Engineer: The target is a KTSC domain-containing protein from Aphanizomenonaceae: MQLIGYDADSQILQVEFQSGEVYQYFDVEAETWEDFHSADSIGEFSNQQIKGNYECDCIDNIYDEDY

The starting antibody Fv, numbered sequentially along each chain, is: VH: QVQLQESGPGLVKPSETLSLTCTVSGGSIDLSSSSWGWIRQPPGKGLEWIGSIYYGGRTDYNPSLKSRVTISVDTSKNQFSLKMNSMTAADTAVYYCAREFNPNPKFVWIGFFIPFEYWGQGTLVTVSS VL: QSALTQPPSVSGAPGQRVAISCTGSSAYTNSNLNVHWYQQLPRTAPKLLIYGNNRRPSGVPDRFSGSQSGTSASLVITGLQPEDEADYFCQSFLFSEDAVVFGTGTKVTVL

Co-folded model of the target and the binder:
Amino acid sequence: MQLIGYDADSQILQVEFQSGEVYQYFDVEAETWEDFHSADSIGEFSNQQIKGNYECDCIDNIYDEDY
Amino acid sequence: QVQLQESGPGLVKPSETLSLTCTVSGGSIDLSSSSWGWIRQPPGKGLEWIGSIYYGGRTDYNPSLKSRVTISVDTSKNQFSLKMNSMTAADTAVYYCAREFNPNPKFVWIGFFIPFEYWGQGTLVTVSS
Amino acid sequence: QSALTQPPSVSGAPGQRVAISCTGSSAYTNSNLNVHWYQQLPRTAPKLLIYGNNRRPSGVPDRFSGSQSGTSASLVITGLQPEDEADYFCQSFLFSEDAVVFGTGTKVTVL
Repeated sequence: MQLIGYDADSQILQVEFQSGEVYQYFDVEAETWEDFHSADSIGEFSNQQIKGNYECDCIDNIYDEDY
Repeated sequence: QVQLQESGPGLVKPSETLSLTCTVSGGSIDLSSSSWGWIRQPPGKGLEWIGSIYYGGRTDYNPSLKSRVTISVDTSKNQFSLKMNSMTAADTAVYYCAREFNPNPKFVWIGFFIPFEYWGQGTLVTVSS
Repeated sequence: QSALTQPPSVSGAPGQRVAISCTGSSAYTNSNLNVHWYQQLPRTAPKLLIYGNNRRPSGVPDRFSGSQSGTSASLVITGLQPEDEADYFCQSFLFSEDAVVFGTGTKVTVL
């Protein structure tokens, strides 16, 4: 896992994986984000707490131009 | 435009602790929106990442240096700092501070693969008796 | 541990094309290497040149381009100019050690 990002307004979590794939996870509460970025193992947290627990989409990249 | 400037001693004795400060102008340090790092370059050699400080005060360090490095932020002075213990001649280098690029400003980011957008001019630190 | 390997030097005459490779091991990716590129003019700090393999920041001329194939990435300079004489570094992430890694560096000489 190379990069994680969060937008509290939309409750979207973005994760860039080592494959270069980027996923958006929807309806991720701010509390979960606080737990995620402070976790001892971001990869383990992602596997246990994020994957399979939220609706998600695969997107092209993190360099979105919609500001 | 954001500008960064390193300050600290140019000469450090072996085994002593290096303390460097990066002063930011033309913008403010806000870990909720941006991340900050330290990189060094031995004279005539390549670049080595030392560490970064991210959202929530999370720090990540180069594993080869982690045991002796601390990065911290003082938002009241608009500065962030590097402390490196147990300096040796191998630590002689130009030290740069830098701000990490935010790929999408709607998001706050933590990660190891964020490019360094703005760099300080660098400061030479020599470790010598 | 493992370096992002770049050729130590490349050279070209003004107007020519030069290419700089950046090669990583599987420790950087199983499929596609992701890199950033920096230009370091003599006695100056590095400057971000290309990010996300092929994206140019504002103000970077379009004669600089980046690409990636497998475990290798490339920076290409077309229409080489005297001011392009500099050191060039790629940057990636070594996920086995959770470390940001810069490439070994390439000196571009304009003849």

Analyst: All structures and effects on binding here are computed, not measured.

Engineer: What do VH K106R, W109I, F112W and F113Y do? K106 grazes target Y6 and D7, W109 covers L3, I4, G5, Q14 and I62, and F112 and F113 meet Q2.

Analyst: They are predicted to diminish binding sharply. No reliable pose emerges. Losing the broad W109 ring may matter, but the mutations come together.

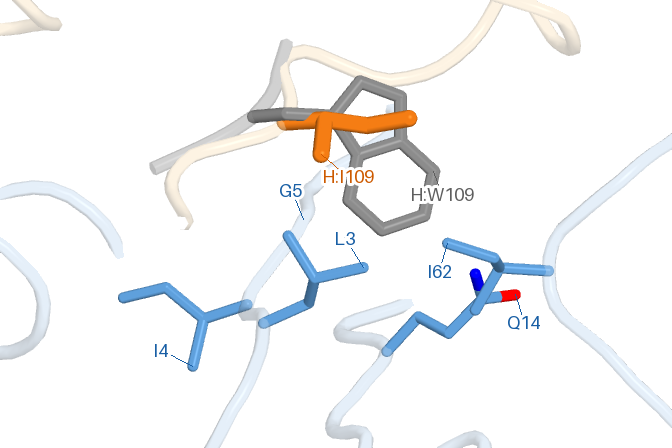
VH W109I near target L3, I4, G5, Q14 and I62, with the old side chain gray, the new one orange and the target blue. Each close-up shows one of several predicted models, with close polar atoms joined by dashes; the discussion ignores those that don't recur across predictions.

Engineer: And VH F101L with VL F95Y? The old rings rest on target Y63 and Q18, respectively.

Analyst: This pair is predicted to boost binding and becomes the best design so far. L101 only brushes Y63, while Y95 keeps Q18 and hydrogen-bonds to the target's F17 backbone. The added hydroxyl plausibly helps, though it isn't tested alone.

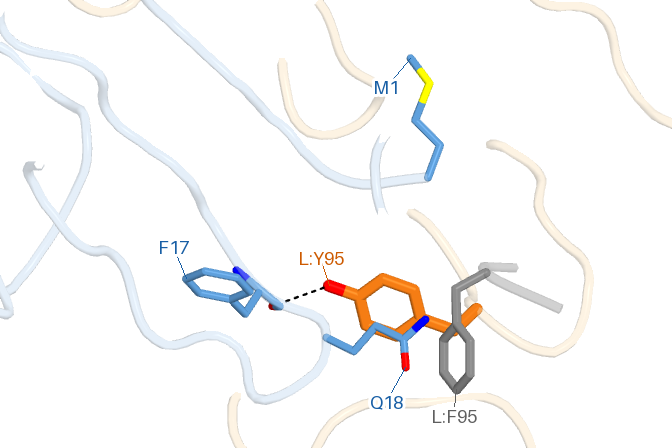
VL F95Y near target M1, F17 and Q18.

Engineer: On that design, what about VH D60I, P103K and P115K with VL Y95H? D60 touches target M1, P103 meets I62, Y63 and the D64 backbone, P115 skims Y63, and Y95 holds F17 and Q18.

Analyst: Predicted binding falls steeply, with no dependable pose. Replacing both prolines may loosen CDR-H3.

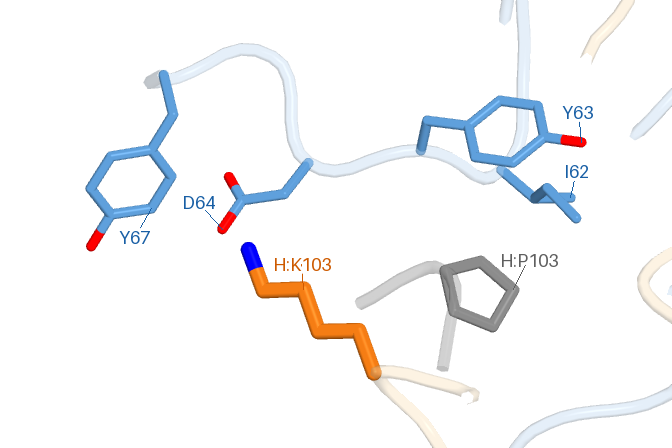
VH P103K, overlaid on the earlier pose, near target I62, Y63, D64 and Y67.

Engineer: How about VH F112Y and VL N30A? F112 lies against target M1, and N30 grazes Q18, S19 and G20.

Analyst: Binding is predicted to stay about the same, so neither is kept. Y112 still meets M1 and A30 has no lasting contact, suggesting that the hydroxyl and amide matter little.

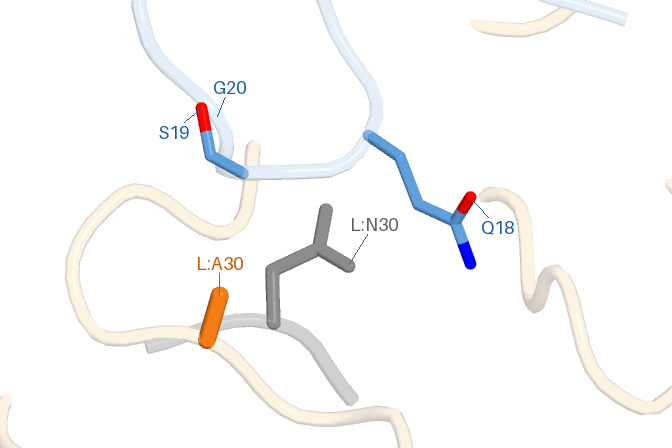
VL N30A near target Q18, S19 and G20.

Engineer: What of VH S33V and I110V? S33 has no stable contact. I110 touches target I4, W33 and H37, with a backbone hydrogen bond to I4.

Analyst: They are predicted to boost binding, and both carry forward. V33 stays off the target, while V110 retains I4 and W33 but leaves H37. VL Y95 now bonds to the target's Q18 backbone. The smaller valine may seat the loop better, but the contacts don't settle the cause.

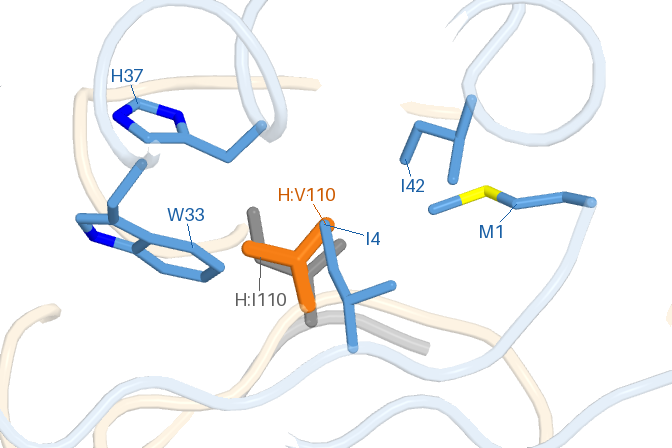
VH I110V near target M1, I4, W33, H37 and I42.

Engineer: Next come VH Y55F and VL Y51R. Y55 lies on target W33 and H37 and hydrogen-bonds to E34, while Y51 rests on Y63.

Analyst: The variant is predicted to diminish binding greatly. R51 still reaches Y63, but F55 loses steady contact altogether. Perhaps the hydroxyl's bond to E34 holds that ring in place.

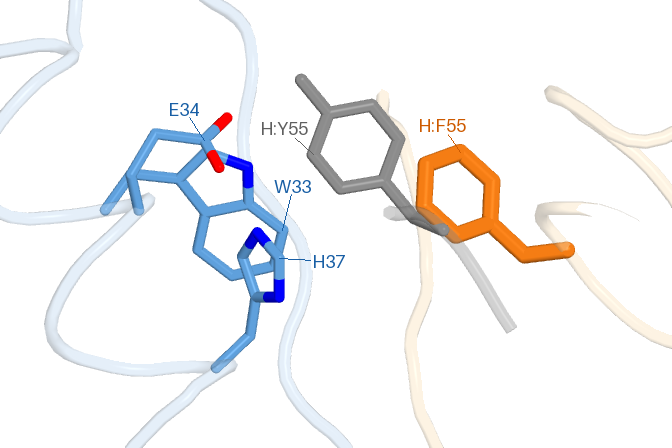
VH Y55F near target W33, E34 and H37.

Engineer: What about VH G56K, P103K, P105Q and F113S? G56 skims target H37, P103 meets I62 through D64, P105 grazes D64 and Y67, and F113 touches L3 and E16.

Analyst: A large predicted drop follows. K56 gains a salt bridge to E34, but K103 keeps only Y63, Q105 loses contact and S113 makes only glancing ones. The new charge pair apparently cannot offset the lost packing.

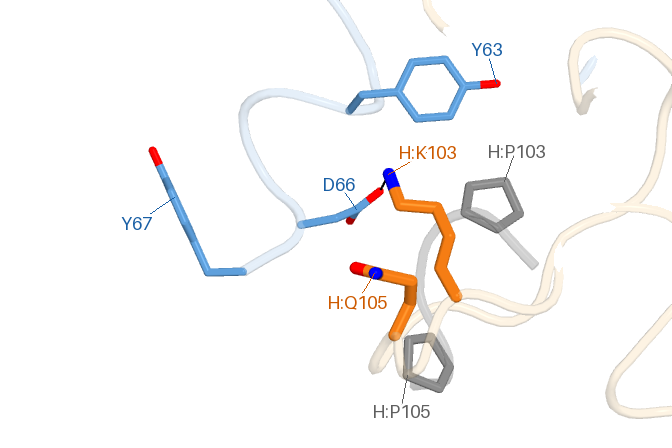
VH P103K and P105Q near target Y63, D66 and Y67, with the old binder overlaid on the new pose.

Engineer: And VH G111D with VL Y95H? G111 lightly touches target M1, Q2 and L3, and Y95 bonds to Q18.

Analyst: These are predicted to diminish binding severely, leaving the pose uncertain. Aspartate may crowd the glycine's site, and histidine may fall short of tyrosine's hydrogen bond.

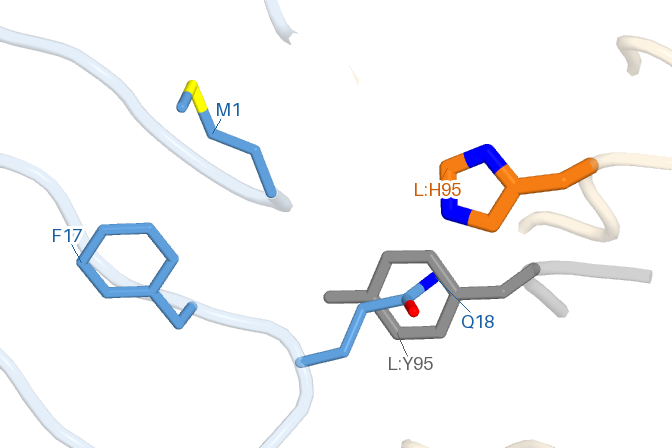
VL Y95H near target M1, F17 and Q18.

Engineer: Suppose we take VH L101V and P105M with VL N30S and F93V? All have faint contacts: L101 with target Y63, P105 with D64 and Y67, N30 with Q18 and G20, and F93 with M1.

Analyst: Predicted binding is far weaker, without a trustworthy pose. Such light contacts don't explain the loss.

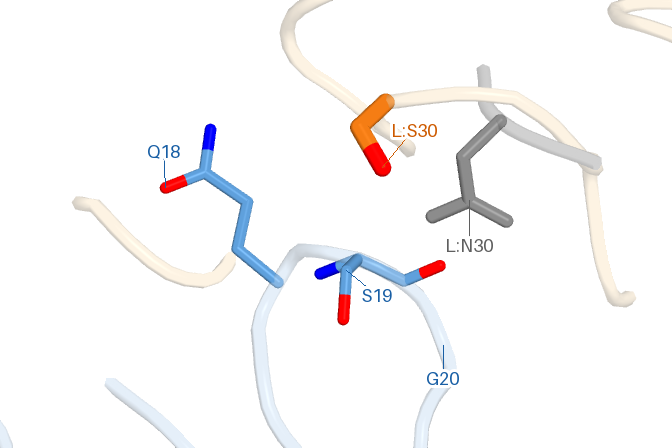
VL N30S, overlaid on the earlier pose, near target Q18, S19 and G20.

Engineer: What about VH P103L and VL N34W? P103 sits against target I62 through D64, and N34 brushes E16 and Y63.

Analyst: The pair is predicted to diminish binding heavily, and no clear pose forms. Leucine is hydrophobic but lacks proline's backbone constraint, and tryptophan may be too bulky.

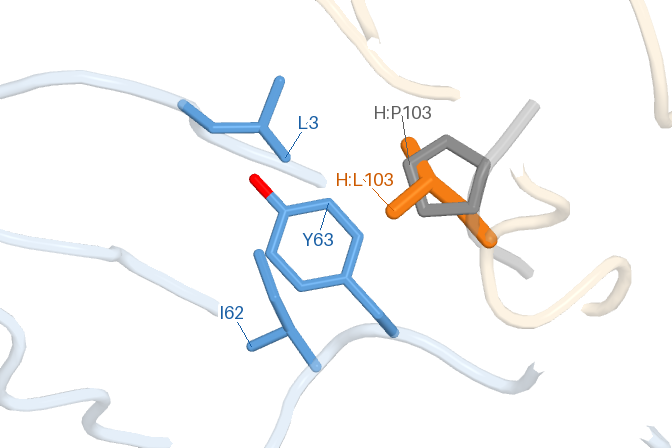
VH P103L near target L3, I62 and Y63.

Engineer: And VH P103D with P115F? Both prolines lie by target Y63, P115 only loosely.

Analyst: Modelled binding drops a long way, with the pose unresolved. Aspartate might be repelled by target D64, but lysine and leucine also appear in weaker variants, pointing more toward loop shape.

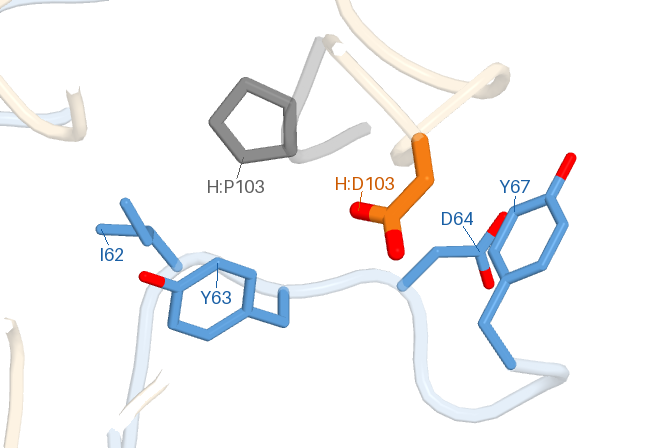
VH P103D, overlaid on the earlier pose, near target I62, Y63, D64 and Y67.

Engineer: How do VH N104Y and V108Y fare with VL G52L and Y95H? N104 touches target D64, V108 meets W33 and the Y6 backbone, G52 skims Y63, and Y95 holds Q18.

Analyst: They are predicted to diminish binding drastically. No firm pose appears, possibly because of the added bulk or the recurring Y95H.

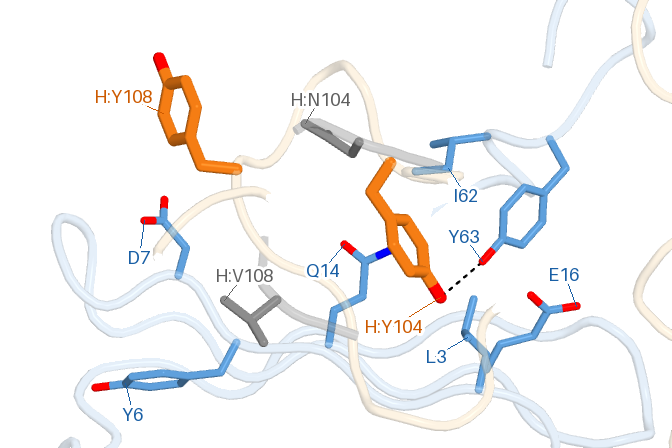
VH N104Y and V108Y near target L3, Y6, D7, Q14, E16, I62 and Y63.

Engineer: What about VH Y55K, V110I and F113Y with VL N32I? Y55 meets target W33, E34 and H37, V110 meets I4 and W33, F113 touches L3 and E16, and N32 touches G20.

Analyst: Expected binding is much lower, and the placement is unreliable. Isoleucine already fits at 110 in the starting design, so losing Y55 seems a likelier contributor.

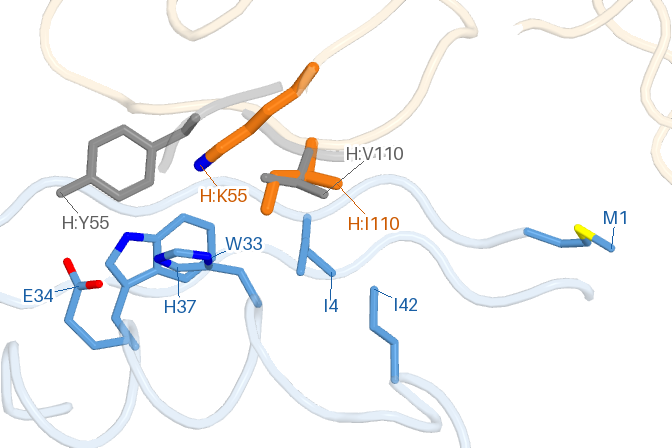
VH V110I and Y55K near target M1, I4, W33, E34, H37 and I42.

Engineer: And VH F107V with VL Y95F? F107 spans target G5, Y6, D7, I12 and Q14, while Y95 bonds to Q18.

Analyst: Together they are predicted to diminish binding substantially. V107 merely grazes Q14, Q24, I59 and I62, F95 loses the hydrogen bond, and VH R58 lets go of target M1, A39 and I42. Valine is probably too small to cover the strand surface.

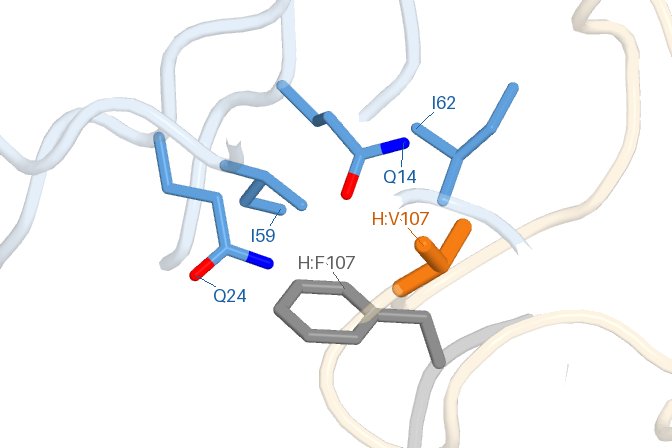
VH F107V near target Q14, Q24, I59 and I62, with the old binder overlaid on the new pose.

Engineer: What of VH Y55G and F113Y with VL Y51R and D98S? Y55 meets target W33, E34 and H37, F113 touches L3 and E16, Y51 rests on Y63, and D98 brushes M1.

Analyst: The predicted loss is large, with no convincing pose. Glycine offers the target helix neither ring nor hydroxyl, though Y51R and F113Y also recur in weaker variants.

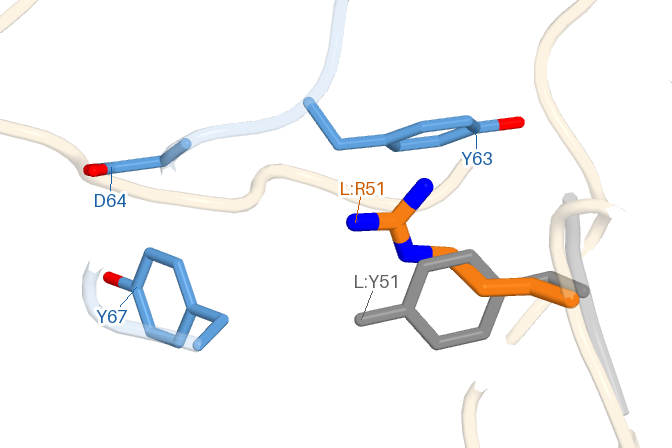
VL Y51R, overlaid on the earlier pose, near target Y63, D64 and Y67.

Engineer: How about VH P105I and VL G52W? P105 grazes target D64 and Y67, and G52 grazes Y63.

Analyst: They are predicted to diminish binding strongly. I105 packs against Y67 and W52 against E16, N61 and Y63, but VH F113 loses target L3 and VL N32 loses G20. The extra bulk may push neighbors out of place.

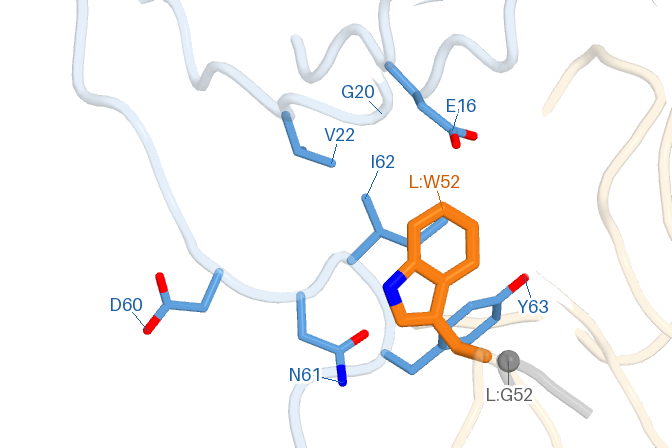
VL G52W near target E16, G20, V22 and D60 through Y63.

Engineer: And VH W109Y, F112P, F113G and I114R? W109 covers target L3, I4, G5, Q14 and I62, F112 touches M1, F113 meets L3 and E16, and I114 meets L3.

Analyst: This set is predicted to boost binding and is kept. Y109 retains L3 and G5, P112 meets M1 and Q2, G113 skims Y63, and R114 stays on L3. VH L101 and P115 now press on target Y63, and VH N104 on Y67. Proline and glycine may reshape the loop favorably, but no mutation can be credited alone.

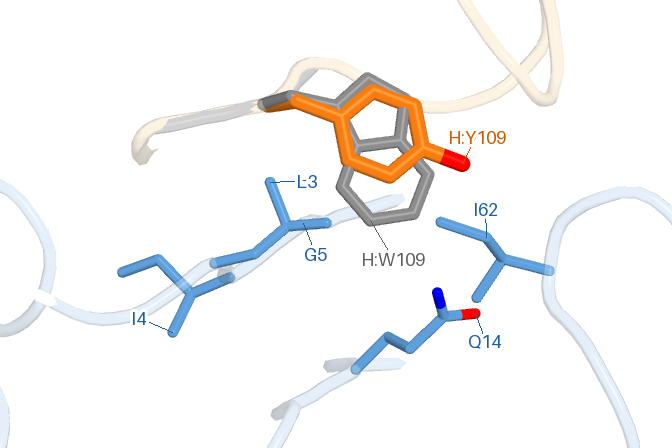
VH W109Y near target L3, I4, G5, Q14 and I62.

Engineer: Which design is best overall?

Analyst: That last variant, predicted to bind far better than the start. It carries VH S33V, F101L, W109Y, I110V, F112P, F113G and I114R, plus VL F95Y: VH: QVQLQESGPGLVKPSETLSLTCTVSGGSIDLSVSSWGWIRQPPGKGLEWIGSIYYGGRTDYNPSLKSRVTISVDTSKNQFSLKMNSMTAADTAVYYCARELNPNPKFVYVGPGRPFEYWGQGTLVTVSS VL: QSALTQPPSVSGAPGQRVAISCTGSSAYTNSNLNVHWYQQLPRTAPKLLIYGNNRRPSGVPDRFSGSQSGTSASLVITGLQPEDEADYFCQSFLYSEDAVVFGTGTKVTVL

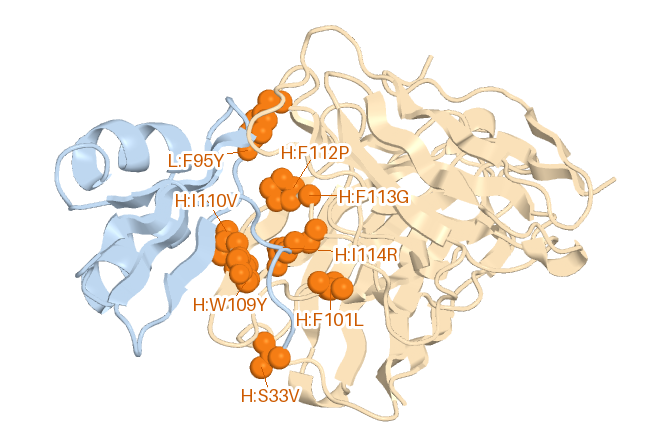
The final complex, with the target pale blue, the binder pale orange and side chains differing from the start as orange spheres.

Engineer: So what does this target want from a binder?

Analyst: The predictions favor a CDR-H3 whose VH V108 and V110 pair backbone to backbone with target Y6 and I4, with a large ring at VH 107 and an aromatic at 109. VH Y55 supplies a ring and hydroxyl to the target helix, beside VH R58, which bonds to the H37 and A39 backbone. VH P103, VL Y51 and VL R55 surround target Y63, and VL 95 suits tyrosine near target E16 through Q18.

They disfavor replacing VH Y55, P103 or P105, shrinking VH F107, and putting histidine at VL 95 or bulk at VL 52. Since the mutations all come in groups, these single-position preferences remain inferences.